Mutating a nanobody against a Rickettsia toxin

Target sequence, a Rickettsia toxin or one domain of it: MTKYRYNHEKNVKLLNERGIGFEEIIQSIADGNLLDIKLHHNQEKYKGQKILYVQMIAQVYAVLYIKGDKDVIFLNTLFPSRKAKKEFLKNKK

Starting nanobody (VHH) sequence: QLQLVESGGGLVQPGGSLRLSCEASGFTFSTATLGWYRQAPGKQRELVAFIYGDGLTNYADSVKGRFTISRDNAKNTVYLQMNSLRPEDTAIYYCAKKDPGVPATDVSRIRYWGKGTPVTVSS

The predicted pose of the binder on its target:
Amino acid sequence: MTKYRYNHEKNVKLLNERGIGFEEIIQSIADGNLLDIKLHHNQEKYKGQKILYVQMIAQVYAVLYIKGDKDVIFLNTLFPSRKAKKEFLKNKK
Amino acid sequence: QLQLVESGGGLVQPGGSLRLSCEASGFTFSTATLGWYRQAPGKQRELVAFIYGDGLTNYADSVKGRFTISRDNAKNTVYLQMNSLRPEDTAIYYCAKKDPGVPATDVSRIRYWGKGTPVTVSS
Repeated sequence: MTKYRYNHEKNVKLLNERGIGFEEIIQSIADGNLLDIKLHHNQEKYKGQKILYVQMIAQVYAVLYIKGDKDVIFLNTLFPSRKAKKEFLKNKK
Repeated sequence: QLQLVESGGGLVQPGGSLRLSCEASGFTFSTATLGWYRQAPGKQRELVAFIYGDGLTNYADSVKGRFTISRDNAKNTVYLQMNSLRPEDTAIYYCAKKDPGVPATDVSRIRYWGKGTPVTVSS
């Protein structure tokens, strides 16, 4: 069973700056709204990082993470992705 | 051509265990997202568990702690270990492949299904 970890100070910062943090993302994944997982395109700068694309109402968030031991993943940050929104919501419309 | 073949269903007493298998062919298995759905008589097909290409898993609330999904990329096979079975787990269990961009709970958009394997939990 997948276990999520994140830096709590970062989570507070995301809530303050974007109105959404990691717990909302985790709940949306549990509700079946994880659309895709991709390797980060810039492995030189973000070695080992992957991206969860999570639907939140009419928005798609890119959530950067690193896989830990066994079933653990560490969520690093999140941001809305216009590219992913266009890709996934256009296909659905 | 894409095929998903389930096996391992049967009759079991409450509290018992079963292990379902889904053998896959006709697509790149190691990066595919696969899962199990079930449909009880007179009910809609519902999500049970999903496993992504990197091994990340998700479960319906009703099966968390009792069911474990896993994959063996060398055998192109997805498994569902079902423990502590209850009469309400009685259903036909379907293996499915999810396309990117489709929410796992959006059953009408899942295009690739196995034929199903029946599971009966008899009290």

The site centered on the target's strand residues Leu35, Asp36 and Ile37, together with the helix and loop leading into them. The nanobody's CDR2 loop lay against target Leu34 and Ile37 and reached the target's N-terminus, while CDR3 ran along target Gly32, Leu35 and Asp36. All structures and outcomes described here were predicted by computer, and none was tested in the laboratory.

Residues are numbered sequentially along each chain, not by an antibody scheme. Each candidate was made from the baseline, the best design up to that point, and compared with it.

1. Leu56→Ile changed a CDR2 residue that rested against target Ile37. The variant was predicted to bind better and became the baseline. Ile56 settled against target Leu34 and Ile73, although binder Asn58 lost its hydrogen bond to target Ile29 and binder Tyr59 left target Met1. Leucine and isoleucine are the same size but branch at different carbons, so the gain probably came from a shape better suited to this hydrophobic patch.

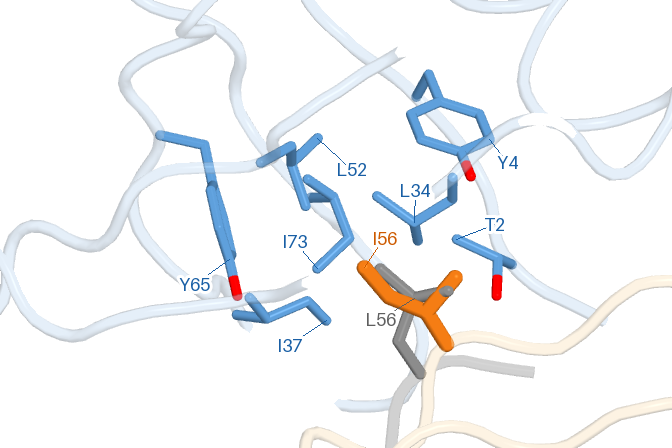
Leu56→Ile, with the old side chain in gray, the new one in orange and target residues, including Leu34, Ile37 and Ile73, in blue. Each close-up shows one of several predicted models, with close polar atoms joined by dashes; the discussion ignores those that don't recur across predictions.

2. Tyr52→Phe removed the hydroxyl from a CDR2 residue that hydrogen-bonded to the backbone of target Leu34 and packed against Leu34 and Ile37. With this mutation in place, the nanobody was predicted to underperform the baseline, so tyrosine stayed. Phe52 kept the packing but lost the bond. Binder Asn58 gained bonds to the target backbone, while binder Lys64 left target Met1. The hydroxyl likely mattered because a backbone polar group is costly to cover without giving it a partner.

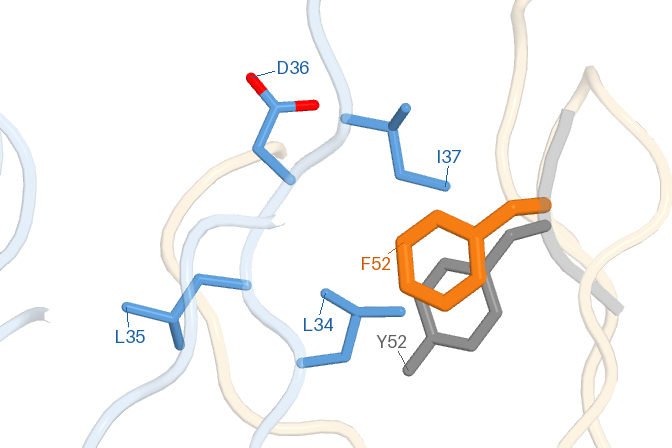
Tyr52→Phe beside target Leu34, Leu35, Asp36 and Ile37.

3. Arg109→Trp altered a CDR3 residue that had touched target Lys92 in the starting design but had no consistent partner in the baseline. The mutation seemed to hurt predicted binding badly and was discarded. The nanobody could no longer be placed reliably on the target, and the baseline's contacts did not explain so large a loss.

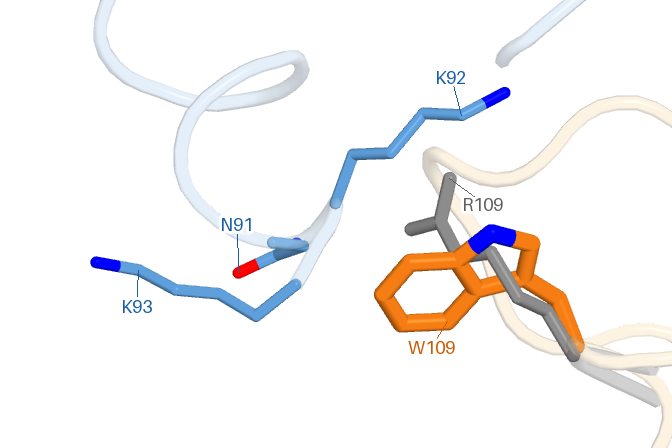
Arg109→Trp with target Asn91, Lys92 and Lys93.

4. Ala104→Leu enlarged a CDR3 residue joined to target Gly32 by a hydrogen bond between their backbones. Predicted binding improved, and the mutation was carried forward. Leu104 kept the bond and also lay against Gly32, while binder Asn58 regained its bond to target Ile29. Glycine leaves its backbone exposed, and the longer side chain plausibly helped by covering it.

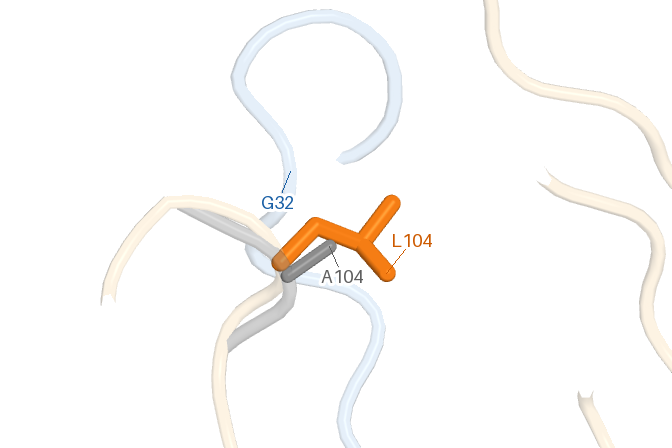
Ala104→Leu next to target Gly32.

5. Asp54→Tyr replaced a CDR2 residue that packed and formed a salt bridge with target Lys50, hydrogen-bonded to target Tyr65 and made a backbone hydrogen bond to target Lys67. Modelled binding was roughly preserved, and the baseline stayed as it was. Tyr54 gave up the polar links and leaned on target Ile37 and Lys50, while binder Ile56 reached target Tyr65. The new packing apparently offset the loss, perhaps because salt bridges near solvent often contribute little.

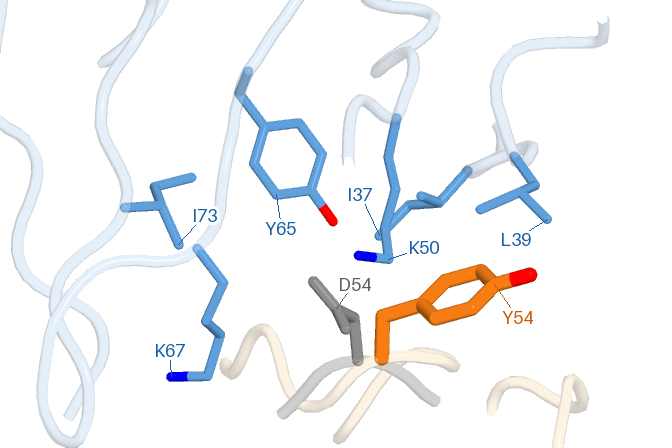
Asp54→Tyr among target Ile37, Lys50, Tyr65 and Lys67.

6. Tyr52→Val shortened the side chain that bonded to the backbone of target Leu34 and covered Leu34 and Ile37. This variant was predicted to bind far worse and was dropped. No dependable bound arrangement emerged. Since valine fared worse than phenylalanine had, the ring probably contributed in addition to the hydroxyl.

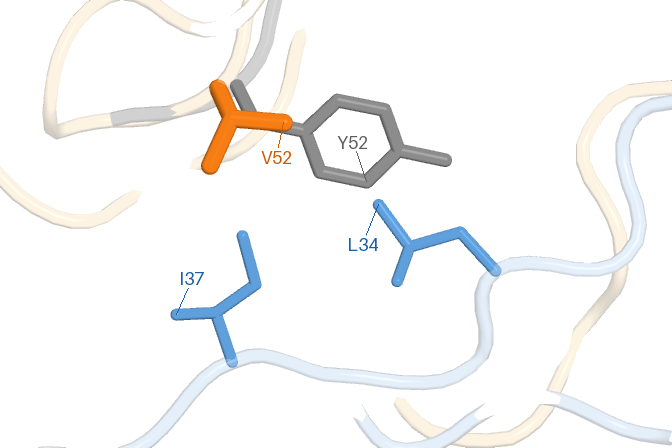
Tyr52→Val with target Leu34 and Ile37.

7. Asn58→Asp put an acid in place of a CDR2 amide that hydrogen-bonded to the backbone of target Ile29 and Ala30. With aspartate there, the nanobody fell far below the baseline in predicted binding, and asparagine was retained. The complex was too uncertain to assign contacts. Backbone carbonyls at the end of a helix need hydrogen-bond donors, so aspartate likely removed their partner and confronted them with a negative charge.

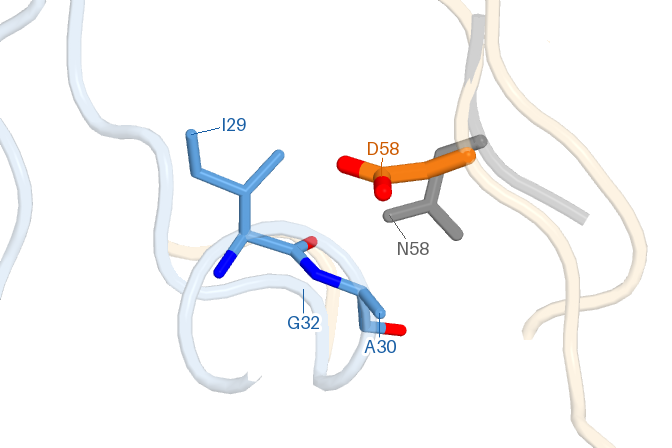
Asn58→Asp with target Ile29, Ala30 and Gly32.

8. Asp54→Gln/Leu104→Ala changed the residue linked to target Lys50, Tyr65 and Lys67 and the one covering target Gly32. The pair was computed to hurt binding severely and was set aside. Gln54 touched only target Ile37, and Ala104 hardly reached Gly32. Binder Pro100 also left target Asp36, though binder Asn58 gained packing against target Ala30. Undoing the earlier gain at position 104 probably contributed, and glutamine may have lost aspartate's bonds without supplying a ring's packing, but the two effects could not be separated.

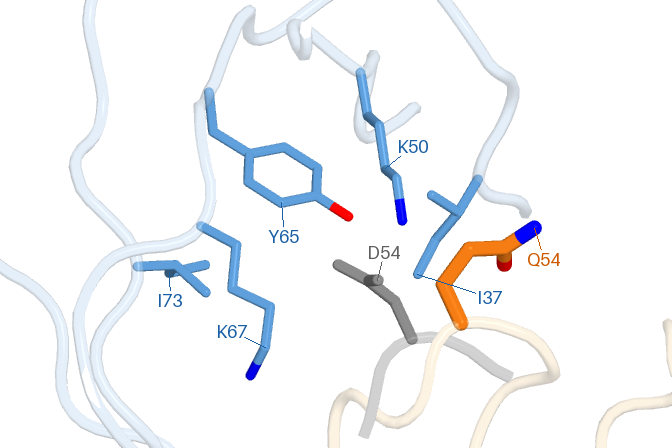
Asp54→Gln among target Ile37, Lys50, Tyr65 and Lys67.

9. Thr33→Asn/Asp54→Tyr changed a CDR1 residue with no regular target contact, along with the aspartate bonded to target Lys50, Tyr65 and Lys67. For this pair, predicted binding improved, and both mutations entered the baseline. Binder Asn33 hydrogen-bonded to target Asp36, Tyr54 spread over target Ile37, Leu39 and Lys50, and binder Pro100 picked up target Phe88. Asp54→Tyr alone had been neutral on the same baseline, which pointed to Asn33 and its new bond, acting either independently or together with the tyrosine.

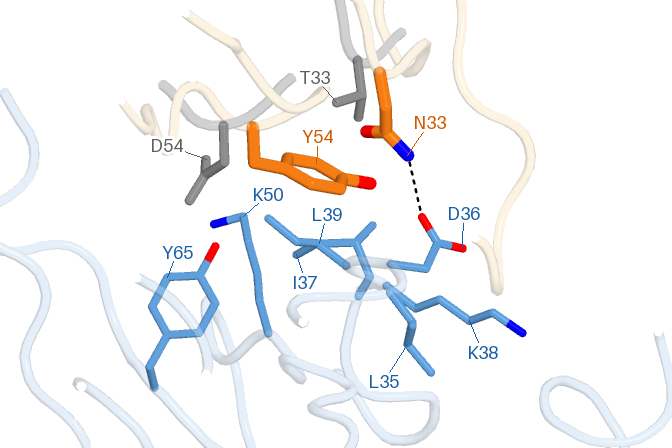
Thr33→Asn/Asp54→Tyr beside target Asp36, Ile37, Leu39 and Lys50.

10. Pro103→Gln replaced a CDR3 proline that sat against target Leu35. Predicted binding was essentially unchanged, and the mutation was not adopted. Gln103 instead hydrogen-bonded to the target's Asn33 and Gln55, while binder Arg109 came up against target Lys92, another positive charge. The new bonds may have been offset by that repulsion and by the loss of proline's packing and rigidity.

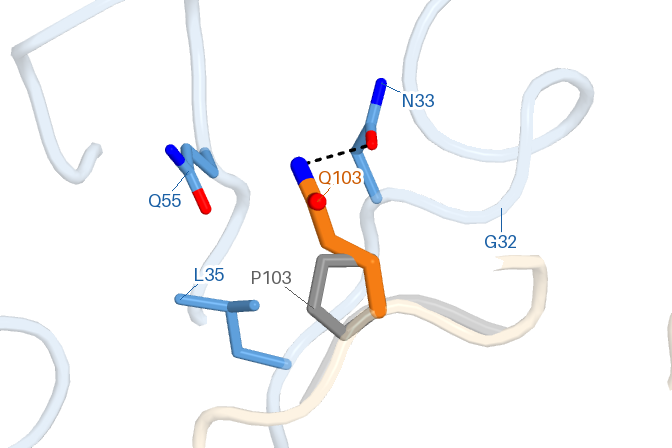
Pro103→Gln near target Asn33, Leu35 and Gln55.

11. Gly101→Phe added a large side chain where the CDR3 backbone hydrogen-bonded to the backbone of target Leu35. The variant was expected to bind worse and was rejected. Phe101 kept the bond and touched target Leu35, Tyr53, Ala84, Glu87 and Phe88, while Phe88 exchanged binder Pro100 for Pro103 as a partner. These richer contacts did not explain the decline. The loop may have needed glycine's small size or backbone freedom to sit without strain.

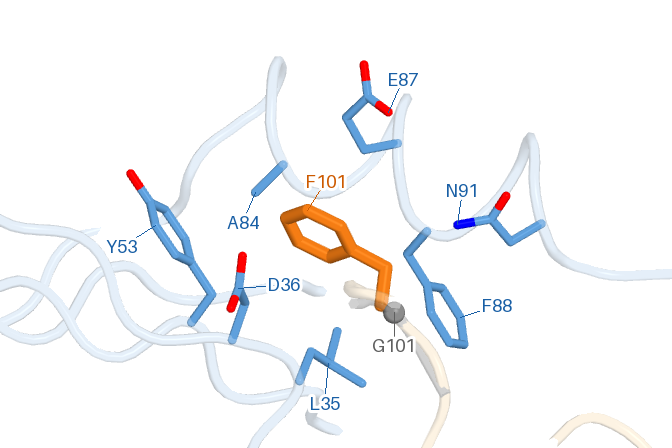
Gly101→Phe among target Leu35, Tyr53, Ala84, Glu87 and Phe88.

12. Tyr54→Phe took the hydroxyl off the ring lying on target Ile37, Leu39 and Lys50. With phenylalanine in place, the nanobody about matched the baseline in predicted binding, and tyrosine was kept. Phe54 held the same contacts and added target Lys38. Unlike Tyr52, Tyr54 made no hydrogen bond to the target, which likely explained why its hydroxyl was dispensable.

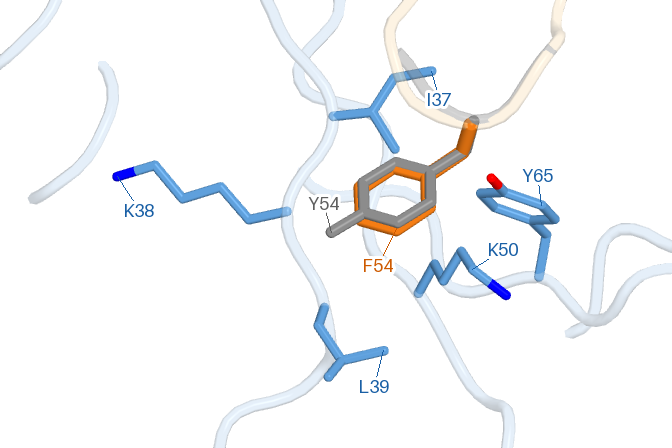
Tyr54→Phe beside target Ile37, Lys38, Leu39 and Lys50.

13. Pro100→Met swapped out the CDR3 proline that rested on target Asp36 and Phe88. The mutation seemed to weaken modelled binding and went no further. Met100 still touched Asp36 but no longer met Phe88. Losing that aromatic contact, and perhaps the loop stiffness that proline provides, was the probable cost.

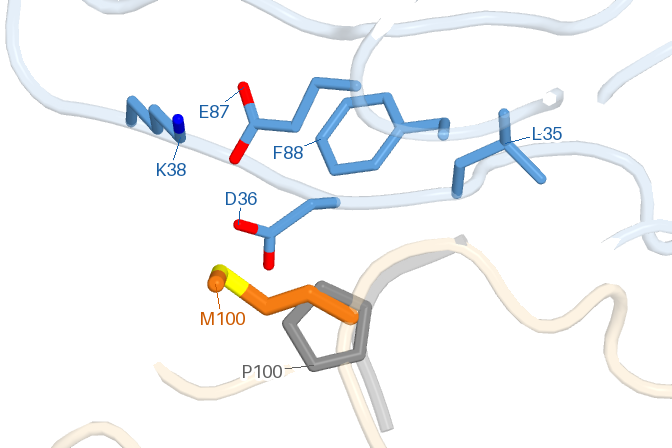
Pro100→Met with target residues including Asp36 and Phe88.

14. Ile56→His/Asn58→Leu changed two CDR2 residues, the first by then packed against target Thr2, Ile37 and Ile73, the second bonded to the backbone of target Ile29. Predicted binding suffered greatly, and the baseline stood. His56 touched target Thr2, Leu34 and Ile37 and hydrogen-bonded to target Tyr4, but lost Ile73. Leu58 lay against target Ile29 and Ala30 without bonding, and binder Tyr54 added target Lys38. A polar ring in a hydrophobic patch and a missing donor at the helix end were both plausible causes, but neither mutation was tried alone.

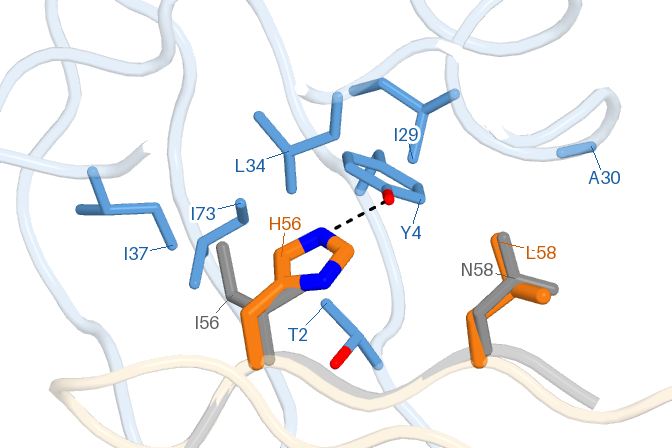
Ile56→His/Asn58→Leu among target Tyr4, Ile29, Ala30, Ile37 and Ile73.

15. Tyr52→Trp/Tyr54→Gln replaced the tyrosine that bonded to target Leu34 and covered Leu34 and Ile37, and the one lying across target Ile37, Leu39 and Lys50. Computed binding was heavily impaired, and both tyrosines were retained. No trustworthy placement on the target was found. Tryptophan may have been too bulky to reproduce the geometry of Tyr52, and glutamine a poor substitute for a ring, but their shares of the loss were unknown.

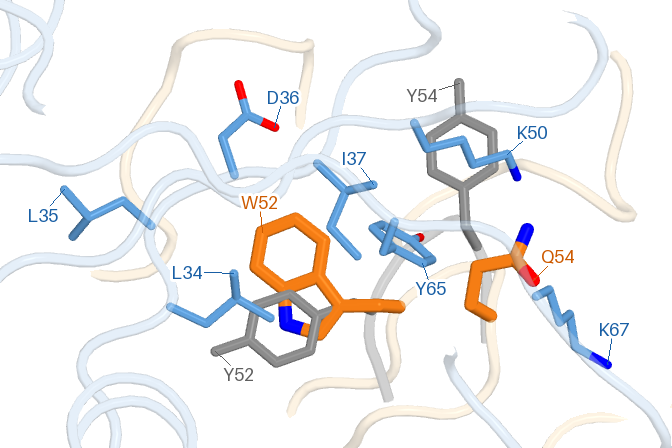
Tyr52→Trp/Tyr54→Gln with target Leu34, Ile37, Lys50 and Tyr65.

16. Thr57→Leu altered a CDR2 residue that hydrogen-bonded to target Thr2 through both its backbone and its side chain. The variant was predicted to bind worse and was dropped. Leu57 kept the backbone bond and touched target Met1, but the side-chain bonds disappeared, as did the contact between binder Ile56 and Thr2. Threonine's hydroxyl probably held the target's N-terminus better than nonpolar contact could.

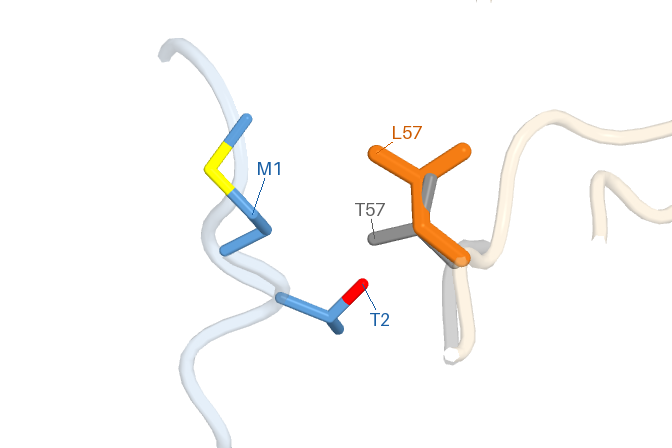
Thr57→Leu next to target Met1 and Thr2.

The best design overall was candidate 9, which carried Thr33→Asn/Asp54→Tyr/Leu56→Ile/Ala104→Leu. It was predicted to bind far better than the starting nanobody, and its modelled interface was well defined.

Final sequence: QLQLVESGGGLVQPGGSLRLSCEASGFTFSTANLGWYRQAPGKQRELVAFIYGYGITNYADSVKGRFTISRDNAKNTVYLQMNSLRPEDTAIYYCAKKDPGVPLTDVSRIRYWGKGTPVTVSS

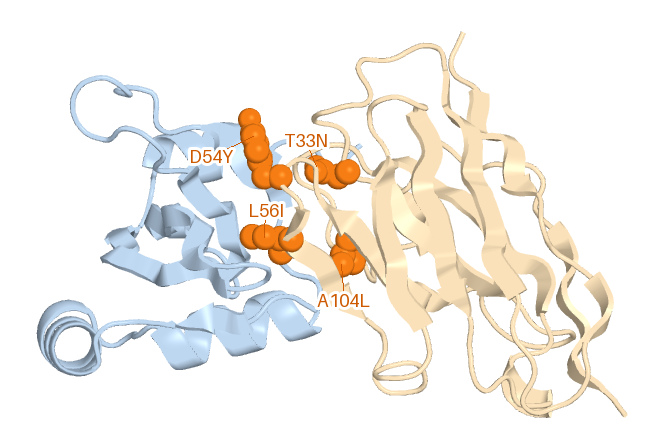
The whole final complex, with the target in pale blue, the nanobody in pale orange and the side chains that differ from the start as orange spheres.

The predictions favored a binder that satisfied the target's exposed backbone and covered the hydrophobic surface beside it. In CDR2, that meant both the ring and the hydroxyl of Tyr52 at target Leu34, a donor such as Asn58 at target Ile29, and the hydroxyl of Thr57 at target Thr2. Position 56 preferred isoleucine to leucine, and position 54 accepted either tyrosine or phenylalanine over target Ile37, Leu39 and Lys50. With tyrosine there, asparagine was favored at CDR1 position 33, facing target Asp36. In CDR3, the preferred residues were Pro100 against target Asp36 and Phe88, Gly101 along the backbone of target Leu35, and the nonpolar Leu104 over target Gly32, while position 103 tolerated glutamine.

The predictions argued against removing the side-chain donors at binder positions 52, 57 and 58, especially by placing an acid at 58. They also disfavored methionine at 100, a bulky ring at 101 and tryptophan at 109. Extra contacts alone did not ensure better predicted binding, and the favored designs added packing or a polar partner while keeping the main anchors to the target's backbone.